A nanobody against holo-[acyl-carrier-protein] synthase

The binder covers a largely helical surface of holo-[acyl-carrier-protein] synthase from Planctomycetota, along with a short stretch of strand and part of a loop. Aromatic and aliphatic side chains share this surface with several arginines. All structures and binding outcomes described here are computed rather than measured.

Target sequence: MTIHRLGTHIVECARIANMIAQHGELFLERVYSIGEIEYCGQQGSPHHLYAARWAAKEAVLKVLMTRKTAGIRWTELEVVVDSDGEPRVVLSGRAKKMAEEIGIDEILLTIAHCRTYATATAISLLEDPSSYAD

Starting nanobody: QVQLAETGGGLVQPGGARTLSCAASESISDNTIMGWYRQAPGKPRELVAEIDGDGSTKYGDSLKGRFTISRDNAANTVNLQMNNLAPEDTALYYCNAYRISRSSFEMYWGQGTQVTVSS

Computed backbone of the complex, before any changes:
Amino acid sequence: MTIHRLGTHIVECARIANMIAQHGELFLERVYSIGEIEYCGQQGSPHHLYAARWAAKEAVLKVLMTRKTAGIRWTELEVVVDSDGEPRVVLSGRAKKMAEEIGIDEILLTIAHCRTYATATAISLLEDPSSYAD
Amino acid sequence: QVQLAETGGGLVQPGGARTLSCAASESISDNTIMGWYRQAPGKPRELVAEIDGDGSTKYGDSLKGRFTISRDNAANTVNLQMNNLAPEDTALYYCNAYRISRSSFEMYWGQGTQVTVSS
């Protein structure tokens, strides 16, 4: 595994809350997958969780080395929580194709938040040439 | 702050064609996704088509092949060519634009233009 890139992003939770208040369900549907909306909506304080996923998507875009005009929809950068409660990103569509073209094998993700801010860090890992024997 | 103005609606016969146009009041950046939604009476609003700044398109499930979206960045317009229209295409058609940027989300709607397909 070779480290390709590192990206981090921080966002105010209140900014995400204001976007939700101003645009409602269409904002959520344009930014988050159905699975993300269901997960966050079942929690008692969803604005922090939405902010955390926003920060995660920004961090992931940074490690994809993408210009915003590359046709990646934000719903293609789905944050899921595994059985241990740890976040990871699942890429689809254009985002997945771009990661494959770069040779990204895995994207590591970590998230933290407090009452006011959410932050995320992503690390993209390249497929090691030694795994080529498959 | 961005205003979207739809034109091209009206009455059309079954099997007919129509082009809708949406003009933006300001220059539309490459990271803005533009598109069309429609809403028939008693139904939820649904996606018809979207186009991003590099020309990549997305269509509603049953609309691909009959409808074509295109974008003219120099004129700040997005167009929807509708072919082989049927009564079920009768709806109010809305232009939409949205942009996601660092810690910012912006979304704009037009007032809509009516397309009516009658026998």

Residues are numbered sequentially along each chain, without an antibody numbering scheme. The binder's third complementarity-determining region (CDR3) supplies much of the starting interface. Its Phe105 lies against target Met19, His23, Phe27, Arg30 and Val31, and its Ile100 meets target Trp54 and Trp74. Target Arg30 also rests against binder Tyr98 and forms hydrogen bonds with binder Tyr37 and Asn96. Each trial applies one or more swaps to the best design so far.

1. According to the structural model, D54N/Y98F/F105W decreases binding to the target. The swaps neutralize a CDR2 aspartate near the target loop, remove the hydroxyl from binder Tyr98 and enlarge the ring at binder position 105. The variant cannot be placed reliably, so its contacts are unknown and no single swap can be blamed.

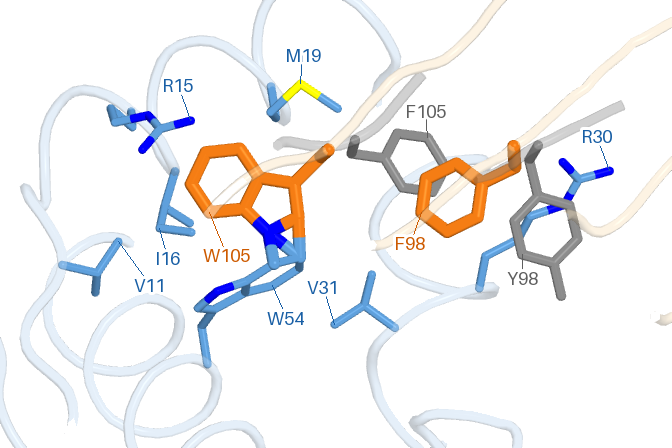
F105W and Y98F near target Arg15, Met19, Arg30 and Trp54, with old side chains gray, new ones orange and target residues blue. The close-ups each come from a single predicted structure, whose polar contacts are dashed; some don't hold up in repeat predictions, and the text doesn't count them.

2. Model output for G53S indicates essentially unaltered binding to the target. The CDR2 glycine has no stable partner, and serine only grazes target Ala70 and Gly71. Binder Glu50 also settles against target Arg73, without evident benefit, and the swap is not kept.

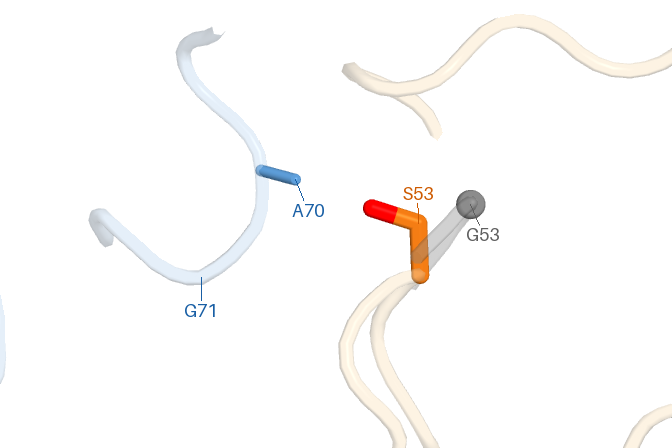
G53S beside target Ala70 and Gly71.

3. The E50W variant is predicted to bind the target worse. Glu50 in CDR2 only brushes target Arg73, whereas tryptophan rests against it. The closer contact may not repay the loss of a negative charge near an arginine-rich surface, and the glutamate stays.

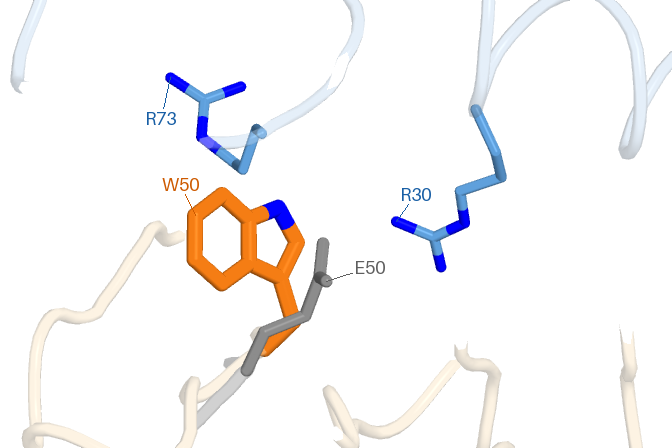
E50W with target Arg30 and Arg73.

4. Next to the best design so far, the M107W variant is expected to bind the target worse. Tryptophan keeps the CDR3 methionine's contacts with target His23 and Leu26 and also reaches target Arg30, which binder Phe105 no longer touches. The bulky ring may disturb its neighbor, outweighing any relief as binder Arg102 leaves the like charge of target Lys62.

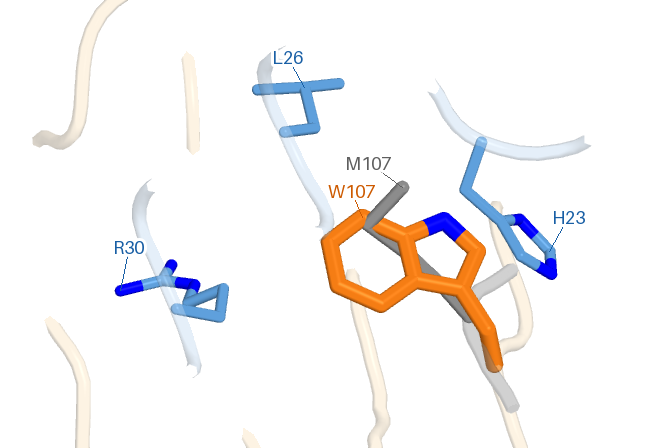
M107W with target His23, Leu26 and Arg30.

5. It seems from the model that the N31Q/E50Y/S103E variant binds the target less strongly than the best design so far. Binder Tyr50 gains a hydrogen bond to target Arg73, and binder Glu103 forms a salt bridge with target Arg15, where serine simply packed. However, binder position 31 loses its faint loop contacts, and binder Ile33 and Met107 part from target Arg73 and His23, respectively. The individual effects cannot be separated.

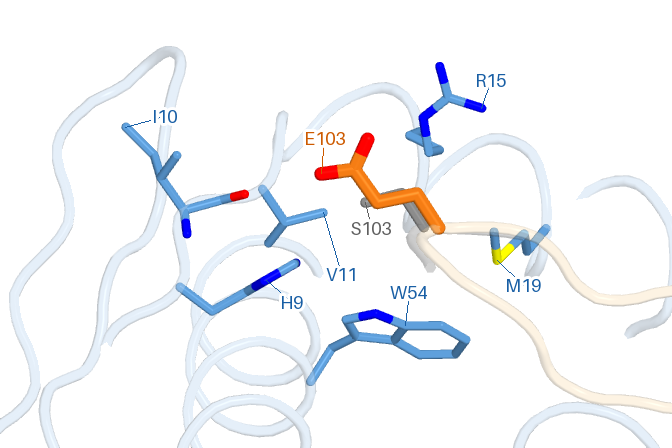
S103E among target His9, Val11, Arg15 and Trp54.

6. According to the structural model, I33V/S56I/F105W greatly decreases binding to the target. Binder Ile33, which lay against target Arg73, is shortened, and binder Ser56, at the edge of that arginine, becomes hydrophobic. No dependable pose emerges. F105W is shared with the similarly unplaced first variant, suggesting that tryptophan fits poorly here, although neither trial isolates it. The starting design remains the best so far.

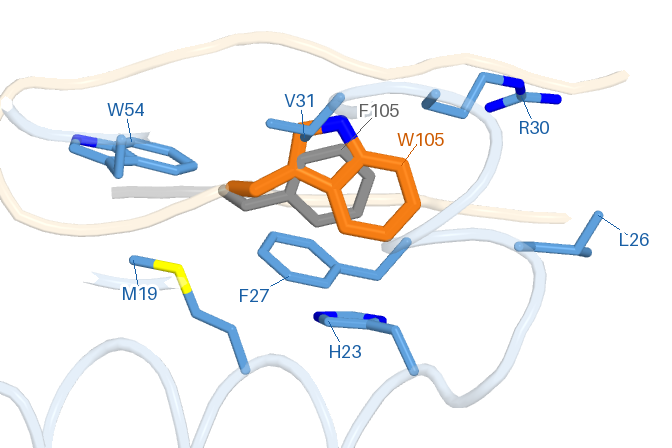
F105W laid onto the earlier design's pose, among target Met19, His23, Phe27, Arg30 and Val31.

7. Model output for F105Y indicates greatly improved binding to the target. Tyrosine preserves the phenylalanine's packing against target His23, Phe27 and Arg30 and adds a hydrogen bond to that arginine. Packing against target Met19 and Val31 recedes, as does some made by binder Tyr37 and Met107. The gain therefore plausibly comes from giving the arginine a polar partner while keeping a ring of similar size. F105Y is carried forward.

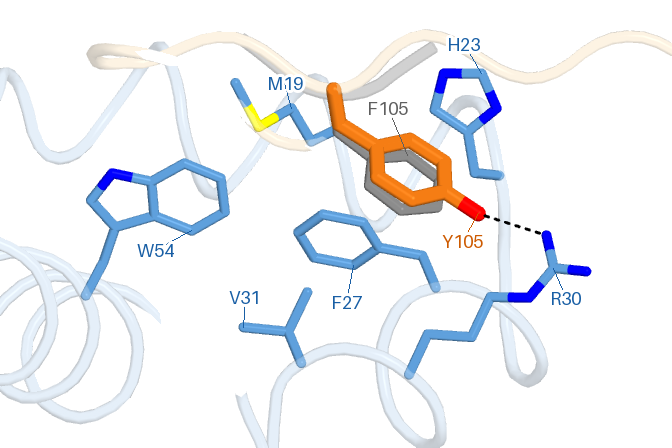
F105Y among target Met19, His23, Phe27 and Arg30.

8. The I33E variant is predicted to bind the target worse. In CDR1, isoleucine's packing against target Arg73 gives way to a salt bridge, while binder Met107 regains target His23 and Leu26. A carboxylate must shed water to enter an interface, and the new ion pair may not cover both that cost and the lost nonpolar contact.

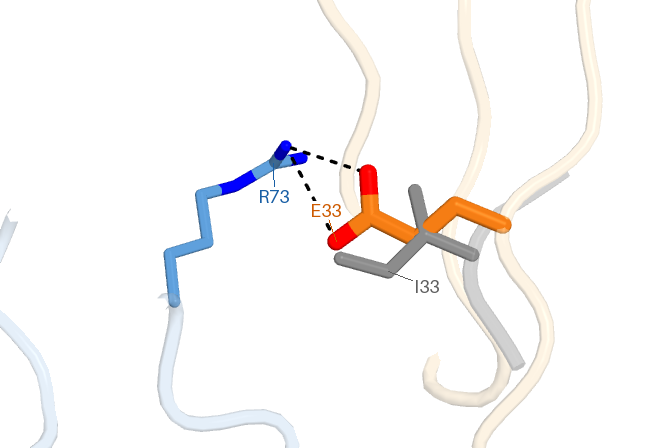
I33E beside target Arg73.

9. Next to the best design so far, the Y98D variant is expected to bind the target far worse. Aspartate still touches target Arg30, as tyrosine did, and adds a salt bridge. The rest of CDR3 rearranges: Tyr105 trades target His23 for Val31 and Trp54, Ile100 leaves target Trp54, and Ser103 loses its hydrogen bond to target His9. The ring at binder position 98 may help hold the loop in place.

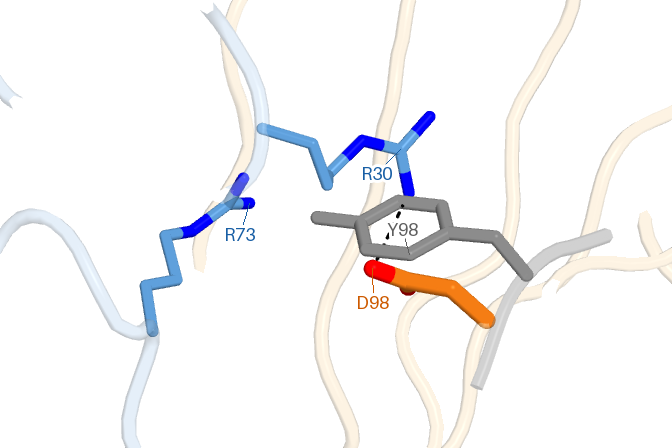
Y98D with target Arg30 and Arg73.

10. It seems from the model that the S104T variant binds the target about as strongly as the best design so far. This CDR3 serine skims target Met19 and Trp54, and threonine adds only a glancing contact with target Arg15. The extra methyl group appears tolerated, but the swap is not adopted here.

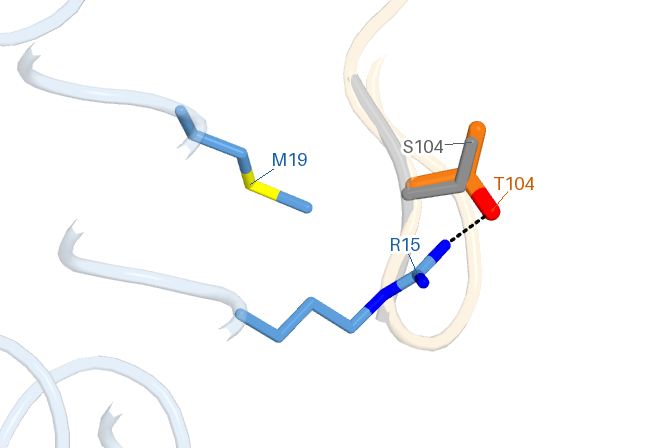
S104T near target Arg15 and Met19.

11. According to the structural model, D54R leaves binding to the target largely unaffected. Binder Asp54 now forms a salt bridge with target Arg94, whereas arginine lies against target Ala70, Gly71 and Arg94, bringing like charges together. That packing, with a contact gained between binder Ser103 and target Arg15, may offset the charge penalty. The aspartate is retained.

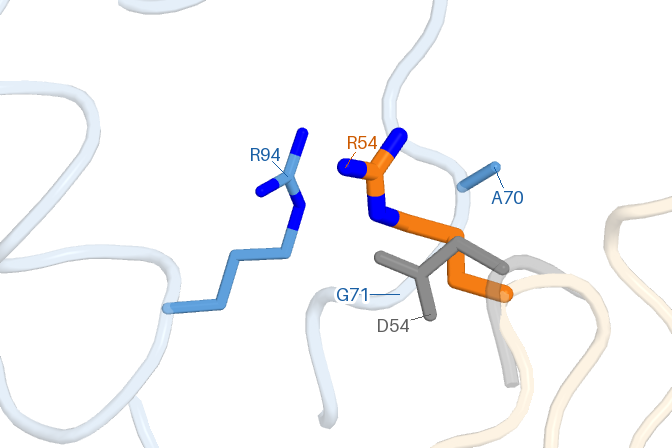
D54R with target Ala70, Gly71 and Arg94.

12. Model output for I33E/E50G/S56D indicates impaired binding to the target. Glycine removes the salt bridges that binder Glu50 now makes with target Arg30 and Arg73, and binder position 56 loses its hydrogen bond to target Arg94. New salt bridges, including those from binder Glu33 and Asp52 to target Arg73, apparently fail to compensate. I33E is unfavorable alone, so the cost of the other swaps is uncertain.

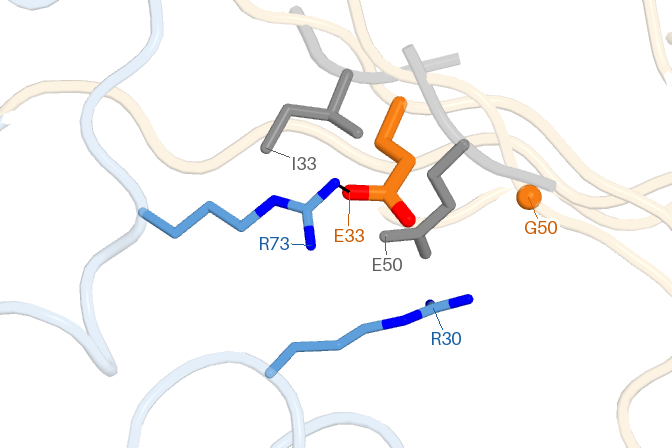
I33E and E50G with target Arg30 and Arg73.

13. The T57A variant is predicted to bind the target about as well. Neither threonine nor alanine at this CDR2 position makes lasting contact with the target, which probably explains the indifference. The swap is set aside.

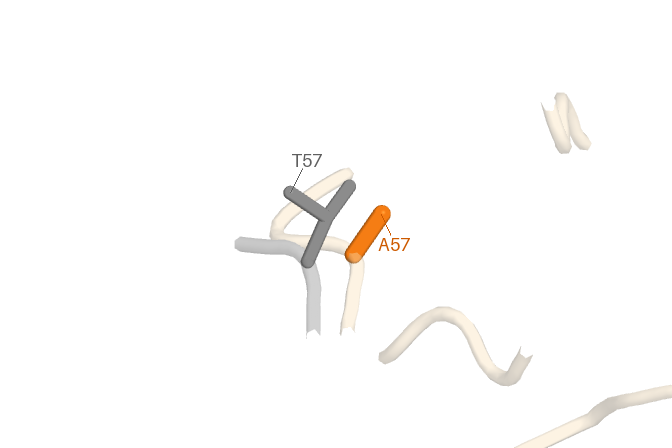
T57A, with no target residue close enough to be drawn.

14. Next to the best design so far, the S103N variant is expected to bind the target better. Asparagine keeps the serine's hydrogen bond to target His9 and its backbone hydrogen bonds with target Arg15 and Glu58, while adding packing against target Val11 and Arg15. The longer amide seems to fill more space without sacrificing the polar network. S103N is carried forward with F105Y.

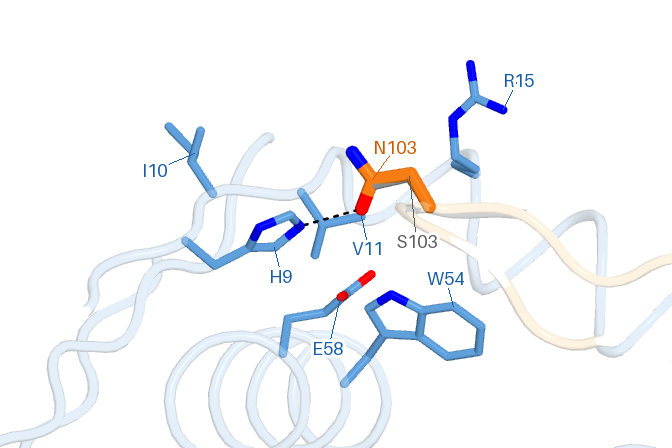
S103N among target His9, Val11, Arg15 and Glu58.

15. It seems from the model that the Y98E/I100L/R102Y variant binds the target far less strongly than the best design so far. Binder Glu98 adds a salt bridge to target Arg30, binder Leu100 extends its contacts to target Val31, and binder position 102 moves from target His9 to Lys62. Meanwhile, binder Asn96 loses its hydrogen bond to target Arg30, and binder Asn103 loses its new packing. The result echoes Y98D, although any of the swaps may contribute.

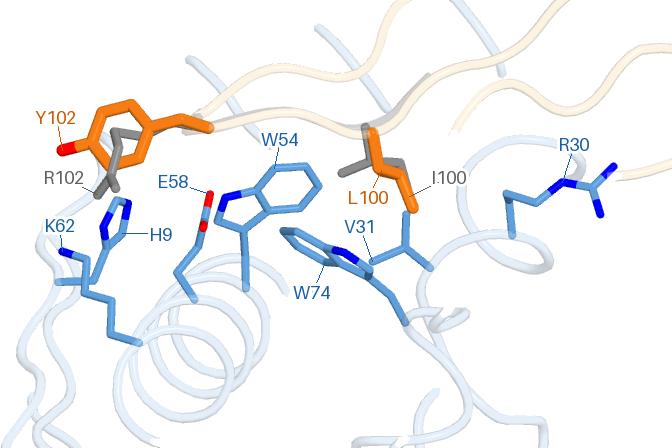
I100L and R102Y with target His9, Val31, Trp54, Lys62 and Trp74.

16. According to the structural model, D52Q/Y98W/N103F sharply decreases binding to the target. Binder Gln52 settles against target Gly71, which aspartate only brushed, and binder Trp98 still meets target Arg30. Binder Phe103 touches target His9 but forfeits the hydrogen bonds to it and to target Glu58. This eroded network is a plausible cause, though the lost charge and bulkier ring elsewhere may also matter.

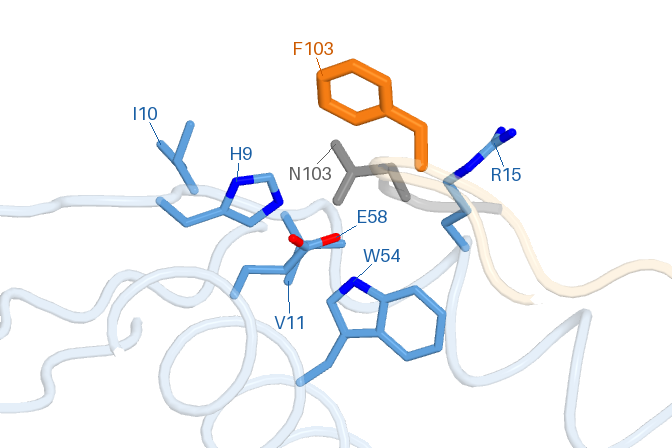
N103F among target His9, Val11, Arg15 and Glu58.

17. Model output for R102S/S104T/M107D indicates improved binding to the target. Binder Met107, by now only loosely engaged, becomes an aspartate that forms a salt bridge with target Arg30. Binder Ser102 merely grazes target His9, where arginine packed, and binder Thr104 remains peripheral. Binder Asn103 gains a hydrogen bond to the backbone of target Ile10, while binder Tyr37 leaves target Leu26. The ion pair and reduced positive charge may both help, but neither is isolated. All three swaps are carried forward.

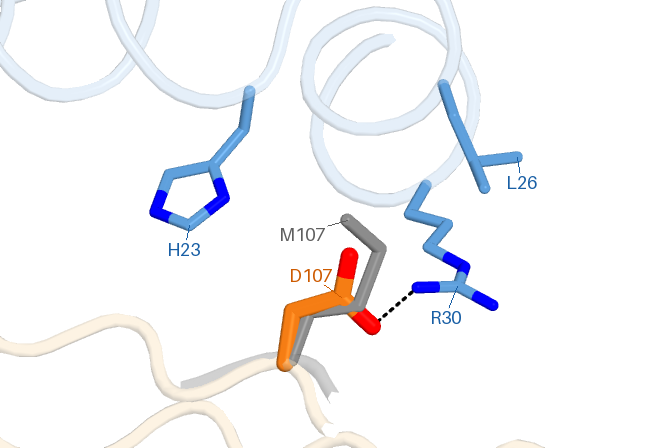
M107D with target His23, Leu26 and Arg30.

18. The Y98N variant is predicted to bind the target worse. Asparagine lies against target Arg30 just as tyrosine does, so the contacts alone do not explain the decline. A small amide may be a poor substitute for a broad aromatic face beside an arginine, and the tyrosine stays.

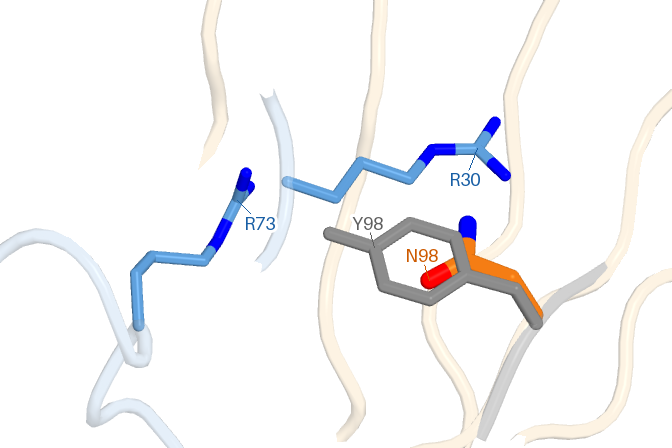
Y98N with target Arg30 and Arg73.

The best design overall is that of trial 17, which carries R102S/S103N/S104T/F105Y/M107D, all in CDR3. Its interface is modelled with confidence, and it is predicted to bind far better than the starting nanobody.

Final sequence: QVQLAETGGGLVQPGGARTLSCAASESISDNTIMGWYRQAPGKPRELVAEIDGDGSTKYGDSLKGRFTISRDNAANTVNLQMNNLAPEDTALYYCNAYRISSNTYEDYWGQGTQVTVSS

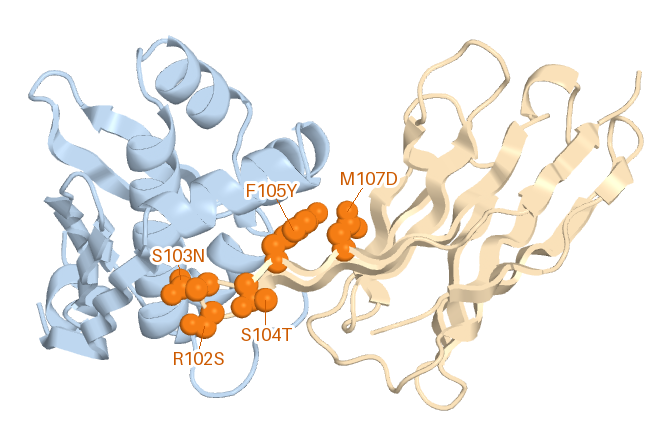
The whole final complex, with the target pale blue, the binder pale orange and side chains that differ from the start as orange spheres.

The predictions favor a binder that surrounds target Arg30 with complementary chemistry: aromatic packing from Tyr98 and Tyr105, hydrogen bonds from Tyr37, Asn96 and Tyr105, and salt bridges from Glu50 and Asp107. They also favor a compact amide at binder position 103, where asparagine links the target strand at His9, Ile10 and Val11 with helical Arg15, Trp54 and Glu58. Tyrosine at 105 and asparagine at 103 have the clearest support, since each improves predicted binding as a single swap. Hydrophobic side chains complete the interface, with binder Ile33 on target Arg73, binder Ile100 on target Trp54 and Trp74, and binder Trp109 on target Leu26.

The predictions disfavor tryptophan at binder positions 50 and 107, and probably at 105, and every variant that replaces binder Tyr98 fares worse. The single swaps tried at binder positions 53, 54, 57 and 104 matter little. Although the target is rich in arginine, an added salt bridge is no guarantee of better predicted binding. An acid is accommodated at binder position 107, where the previous side chain was scarcely engaged, but is best avoided at 33 and 98, where it displaces one already packed against an arginine.